# Mutating a minibinder against the UPF0178 protein CMN78_05270

The target is the UPF0178 protein CMN78_05270 from Spirochaetota.

Target sequence: MKIWVDADSCPRKIREIISRAAKKRQVSTVFVADRILPLPSSPHIVQIQVEKGEGSTDRYIAAHIQSGDLAITRDVPLAYELAHLGGIVLDDSGNVFTKDNVGERLSARNFMRSLREGGVQPEVTKPLEVKDLVLFANSFDRELTRMQGGE

Starting binder sequence: MTLAEKIARKMRRFLAEQREKFLERNGPGNVTEAEIREHLRNKQEAVLQEFRKNGHPELAREIKEALDRQ

This is the structural model for those sequences.
Amino acid sequence: MKIWVDADSCPRKIREIISRAAKKRQVSTVFVADRILPLPSSPHIVQIQVEKGEGSTDRYIAAHIQSGDLAITRDVPLAYELAHLGGIVLDDSGNVFTKDNVGERLSARNFMRSLREGGVQPEVTKPLEVKDLVLFANSFDRELTRMQGGE
Amino acid sequence: MTLAEKIARKMRRFLAEQREKFLERNGPGNVTEAEIREHLRNKQEAVLQEFRKNGHPELAREIKEALDRQ
């Protein structure tokens, strides 16, 4: 199984977490972007530069992902497509999308948008910080363990 | 009405719509009540998780409590 990273939208600190885990666990990991990224050298880390243009990264990942692979993206439409191709998808906050739940996540995001548009929204009291990286790292580690242990 | 109660009311409407869409997609005779309840529970949890993710875990709990009172 491989890890596919939509690196056009992936924060540097998330890429660092992914890279460390790929090396430690010896998991083939492919970073896909329309530019060259500063990534560590490893036999388990591959960088694919795609053509600039709308959807190039999405099309590359969707064309190559196999059932049982893990993907990292914050793009919900891409997450929906990859989950339906048999992938497990994580966003950069550690939320897990599968074929069984990706519709729920999209519906939930649409509901949250309707609350904001209707003026019914919670007061903003907590900044997004390092704890979001911890949530991602924990979810990522858990999914890797499950996928490797369930061979 | 509290903020949690306002959100819970909108959520009940949302869940009712999700129920209708689920039945329409699958055919009413092709799903059990247990399957419907599980589907809606998953939709509800997905929304509550959005509040937790955005830094509002106490509001999520209050919304769930408001939903459970009905």

All structures and binding outcomes here are computed predictions, not measurements.

## Round 1: V to L at position 47

Upon mutating V to L at position 47, the complex is predicted to form less readily. V47, on the binder's second helix, rests against the target's A108 and F111. Leucine is also hydrophobic but reaches farther, so it may crowd a snug site. The variant has no reliable pose to confirm this.

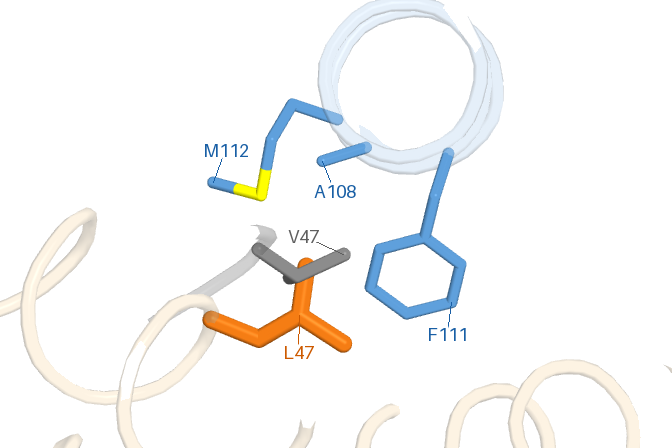
V to L at position 47, with the old side chain gray, the new one orange, and target residues A108, F111 and M112 blue. Each close-up shows one of several predicted models, with close polar atoms joined by dashes; the description keeps to bonds found in a majority of the models.

## Round 2: F to G at position 14, E to Y at position 50

The short version for F to G at position 14 with E to Y at position 50: far worse predicted binding. In the parent sequence, F14 on the first helix covers the target's S107 and F111, while E50 lies against its M112. Glycine removes the ring and tends to destabilize helices, but the variant cannot be placed with confidence, and either mutation could contribute.

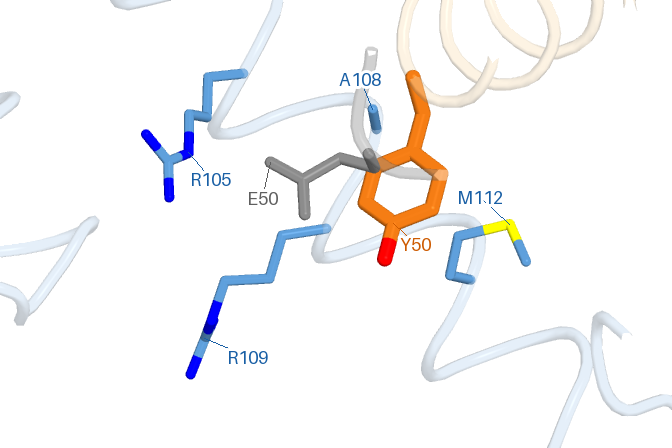
E to Y at position 50, with target residues R105, A108, R109 and M112.

## Round 3: K to W at position 53

Probably, K to W at position 53 leaves the modelled binder holding the target about as tightly. The lysine, on the second helix, sits near the target's similarly charged R105. Tryptophan removes that repulsion and touches target S93, N95 and R105, while the binder's E50 picks up A108. These contacts bring no clear benefit, so K53 stays.

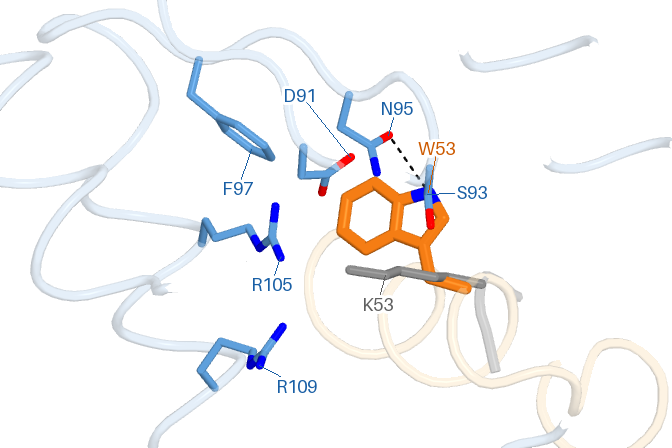
K to W at position 53, with target residues including S93, N95 and R105.

## Round 4: V to F at position 47

With V to F at position 47, predicted affinity falls sharply. No dependable pose emerges, but a ring is much bulkier than the valine that fits against the target's A108 and F111. Phenylalanine costs more than leucine does, which suggests that space here is limited.

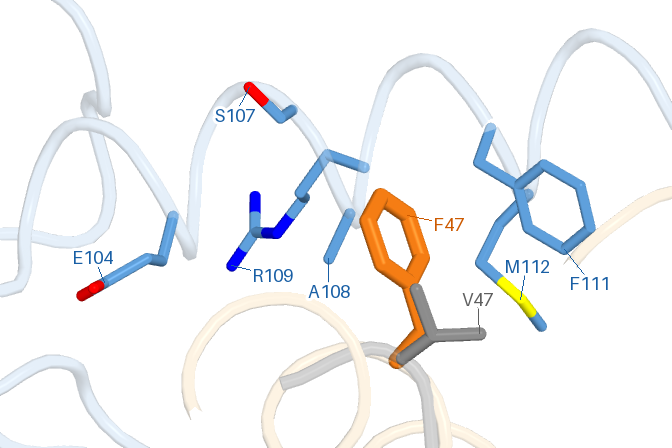
V to F at position 47, laid onto the parent's pose, with target residues including A108, F111 and M112.

## Round 5: I to V at position 7, V to L at position 47

Modelled binding after I to V at position 7 and V to L at position 47 is worse than that of the parent sequence. I7, on the first helix, touches the target's L115, which a shorter valine might reach less well. The pose is uncertain, though, and L47 is unfavorable alone, so the effect of V7 is unresolved.

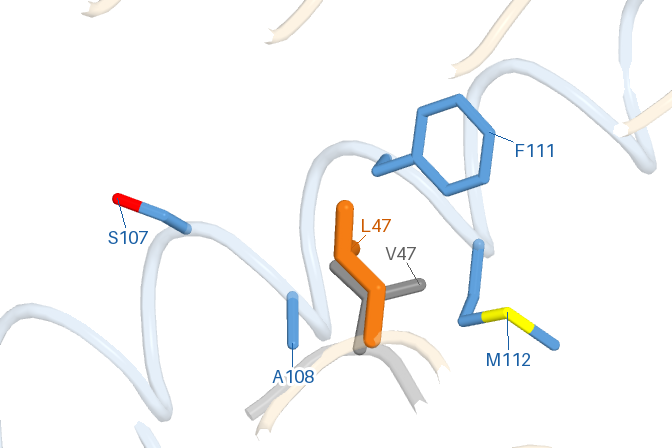
V to L at position 47, with target residues S107, A108, F111 and M112.

## Round 6: L to I at position 3

Upon mutating L to I at position 3, the complex is expected to form about as readily. Near the start of the first helix, this side chain trades the target's P122 for V120, and the binder's F51 gains contact with target L115. One nonpolar contact seems as useful as the other, and L3 stays.

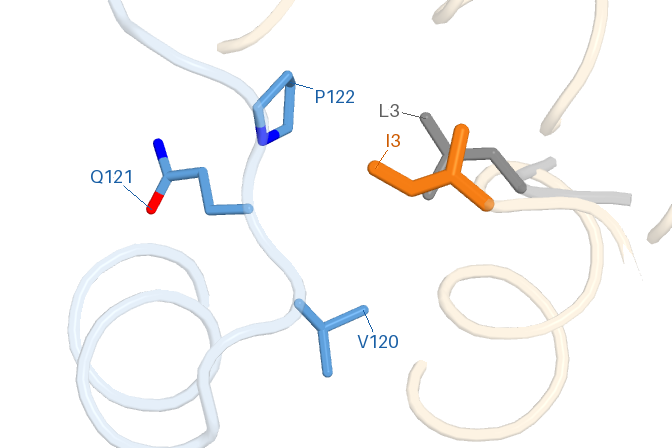
L to I at position 3, with target residues V120, Q121 and P122.

## Round 7: K to F at position 10

The short version for K to F at position 10: no change expected in binding. Both side chains reach from the first helix to the target's F111, L115 and V120, so lysine's carbon chain may already supply the packing needed. New contacts from binder I7 to target V120 and binder F51 to target L115 make no evident difference. K10 stays.

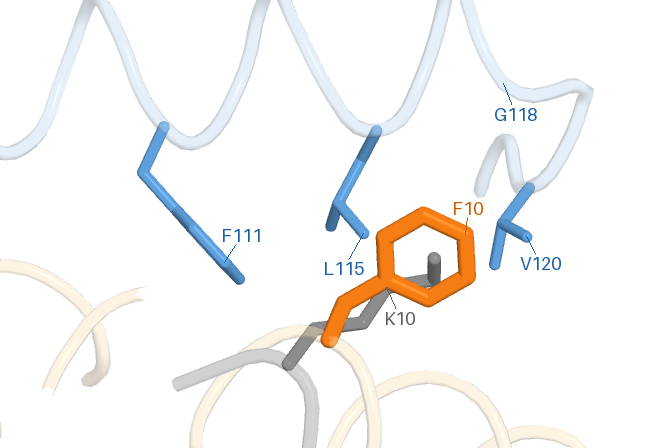
K to F at position 10, with target residues F111, L115, G118 and V120.

## Round 8: K to E at position 43

K to E at position 43 is predicted to leave the binder gripping the target more tightly. The lysine, on the second helix, hydrogen bonds to the target's S107 and G103 backbone and leans on E104. Glutamate keeps only the E104 contact, while the binder's F51 gains target L115. Losing hydrogen bonds and pairing two acids would ordinarily look unfavorable, so the contacts do not readily explain the gain. E43 enters the parent sequence.

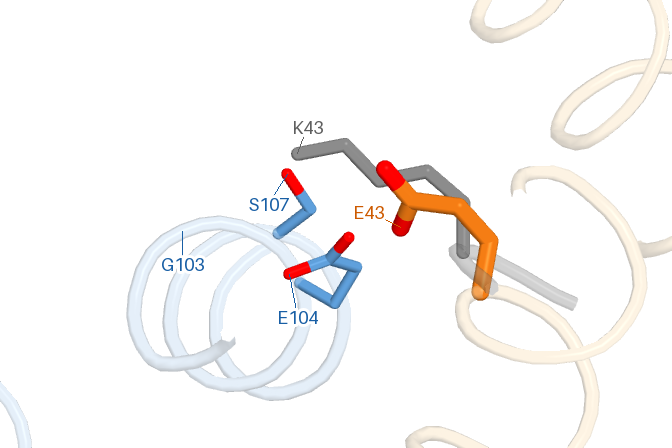
K to E at position 43, with target residues G103, E104 and S107.

## Round 9: E to M at position 50

With E to M at position 50, computed affinity increases. In the current parent, E50 lies against the target's A108, R109 and M112 and forms a salt bridge with R109. Methionine gives up the bridge but keeps those neighbors. A flexible nonpolar chain plausibly suits this patch because it avoids the cost of partly burying a charge. M50 is carried forward.

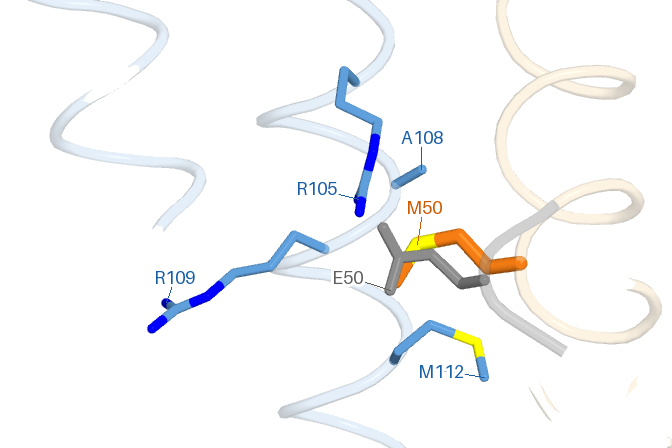
E to M at position 50, with target residues R105, A108, R109 and M112.

## Round 10: M to I at position 11

Predicted binding after M to I at position 11 is far worse than that of the parent sequence. M11 extends from the first helix to the target's F111. Isoleucine is shorter and branches near the backbone, so it may be unable to reproduce that fit, although no trustworthy pose is available to check.

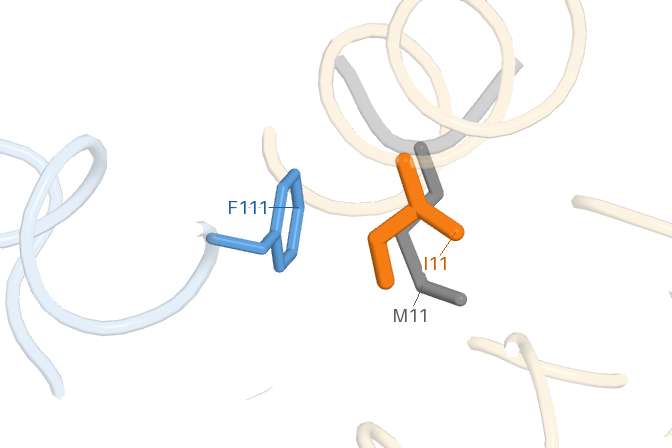
M to I at position 11, laid onto the parent's pose, with target residue F111.

## Round 11: Q to E at position 18

Upon mutating Q to E at position 18, the complex is predicted to form less readily. Either residue, on the first helix, only grazes the target's S107, so the contacts reveal little. Gaining a charge or losing the amide's hydrogen bond donor could matter.

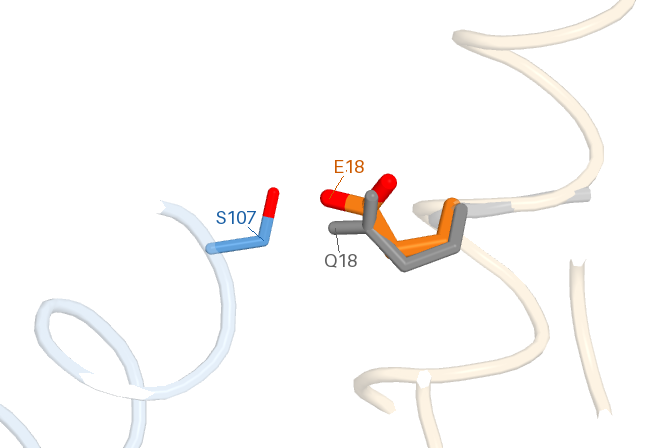
Q to E at position 18, with target residue S107.

## Round 12: N to R at position 42

The short version for N to R at position 42: predicted binding is about the same. N42, on the second helix, touches the target's E104. Arginine adds a salt bridge to it and a hydrogen bond to the target's D100 backbone, but the binder's E43 now sits close to E104's like charge. These effects may offset one another, and N42 stays.

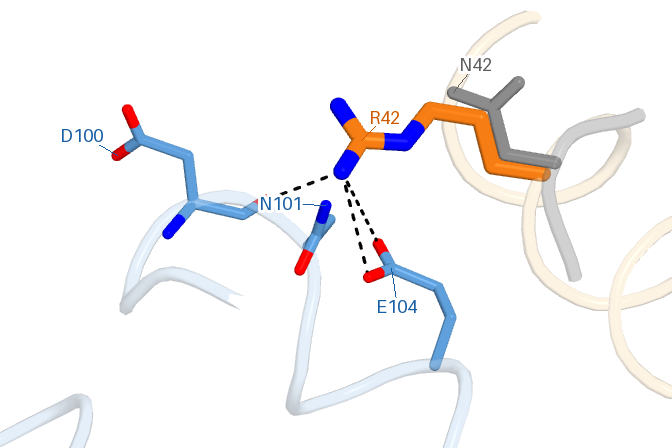
N to R at position 42, with target residues D100, N101 and E104.

## Round 13: F to L at position 14

F to L at position 14 is expected to leave the binder attached much less tightly. Leucine remains hydrophobic but lacks the broad ring that covers the target's S107 and F111. Its own contacts are uncertain, yet the result suggests that hydrophobicity alone is insufficient here.

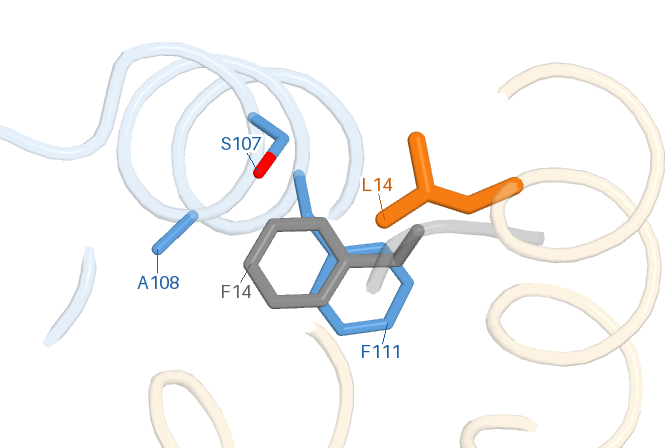
F to L at position 14, with target residues S107, A108 and F111.

## Round 14: Q to N at position 18

With Q to N at position 18, expected affinity decreases. Asparagine keeps the amide on a shorter chain and, like glutamine, hardly meets the target's S107. Since glutamate also loses ground, both length and amide chemistry may count, though such slight contact cannot establish that.

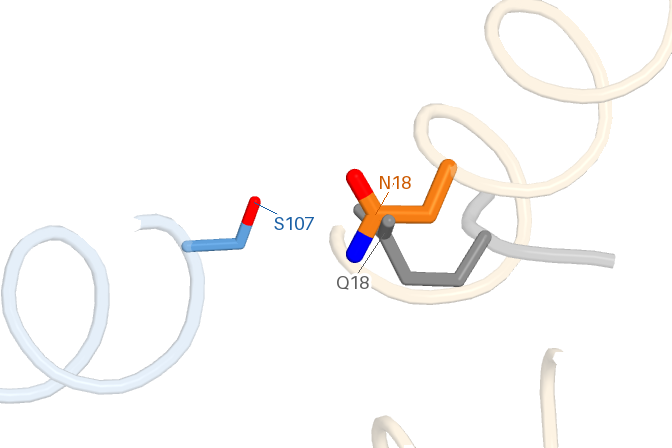
Q to N at position 18, with target residue S107.

## Round 15: F to Y at position 14

Computed binding after F to Y at position 14 is worse than that of the parent sequence. Tyrosine still covers the target's S107 and F111 and adds a hydrogen bond to the S107 backbone. That bond may not repay the cost of accommodating a hydroxyl and stripping away its water. The loss is smaller than with leucine, consistent with the ring being valuable.

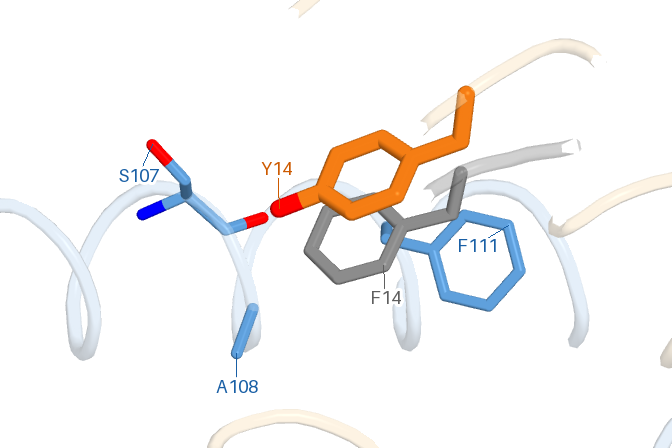
F to Y at position 14, with target residues S107, A108 and F111.

## Round 16: K to Y at position 10

Upon mutating K to Y at position 10, the modelled complex forms about as readily. Tyrosine keeps lysine's contacts with the target's F111, L115 and V120, and the binder's K6 now reaches V120 too. As with phenylalanine, a ring offers no apparent advantage, so K10 stays.

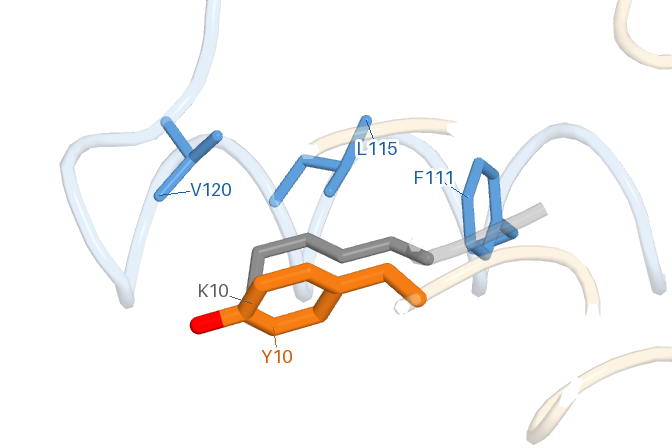
K to Y at position 10, with target residues F111, L115 and V120.

## Round 17: M to E at position 11, K to S at position 53

The short version for M to E at position 11 with K to S at position 53: predicted binding is far worse. The parent's M11 meets the target's F111, whereas K53 only brushes its D91 and S93. A charge against F111 is a plausible cause, but the variant has no convincing pose and neither mutation is tested alone.

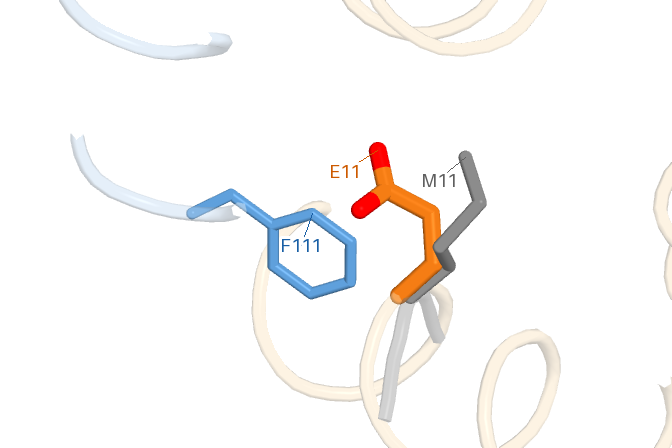
M to E at position 11, laid onto the parent's pose, with target residue F111.

## Round 18: F to D at position 14, A to E at position 46

Together, F to D at position 14 and A to E at position 46 are predicted to leave the binder holding on far less tightly. Aspartate replaces the ring against the target's S107 and F111, and glutamate replaces a second-helix alanine that touches the target's E104. Lost packing and charge repulsion could both contribute, but the pose is unreliable and their effects cannot be separated.

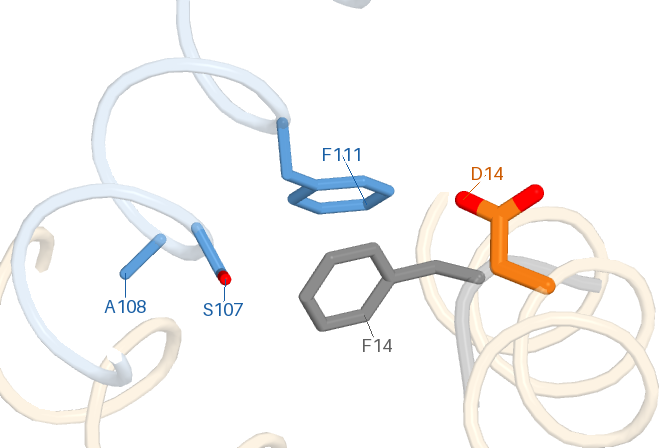
F to D at position 14, laid onto the parent's pose, with target residues S107, A108 and F111.

## Round 19: K to E at position 53, N to Q at position 54

With K to E at position 53 and N to Q at position 54, predicted affinity increases greatly. Late in the parent's second helix, K53 skims the target's D91 and S93, and N54 skims its M112, V124, T125 and K126.

E53 now forms a salt bridge with target R105 and a hydrogen bond with N95, despite the nearby negative charge of D91. The longer Q54 hydrogen bonds to target Q121, rests on V124 and makes a backbone-to-backbone hydrogen bond with T125. Turning glancing contacts into specific ones plausibly explains the gain, though neither mutation can be credited alone. Both are kept.

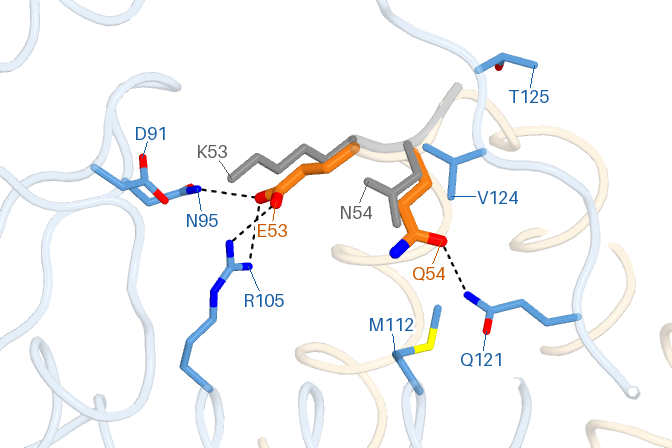
K to E at position 53 and N to Q at position 54, with target residues including D91, N95, R105, Q121, V124 and T125.

## What this target wants from a binder

The best design in the series carries E43, M50, E53 and Q54, and is predicted to bind far better than the start, with a confidently modelled interface.

Final binder sequence: MTLAEKIARKMRRFLAEQREKFLERNGPGNVTEAEIREHLRNEQEAVLQMFREQGHPELAREIKEALDRQ

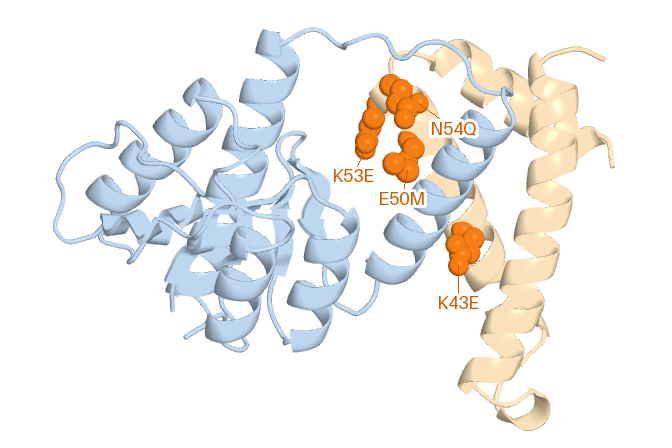
The final complex, with the target pale blue, the binder pale orange, and side chains that differ from the start as orange spheres.

The predictions favor closely fitted nonpolar side chains around the target's F111: phenylalanine at binder position 14, methionine at 11 and a compact valine at 47. Methionine at 50 extends this surface over the target's A108 and M112. The binder's L3, I7, F51, H56 and L59 cover target L115 and P122 between them, while position 10 accepts lysine, phenylalanine or tyrosine.

Around that core, the predictions favor E53 and Q54 together, facing the target's R105 and its Q121 to T125 loop. They also prefer glutamine at 18, which hydrogen bonds to target S107 in the final model, and glutamate over lysine at 43, for unclear reasons.

They disfavor extra bulk at 47 and even conservative replacements at 11, 14 and 18. Added contacts alone, as with arginine at 42 or tryptophan at 53, are no assurance of better predicted binding.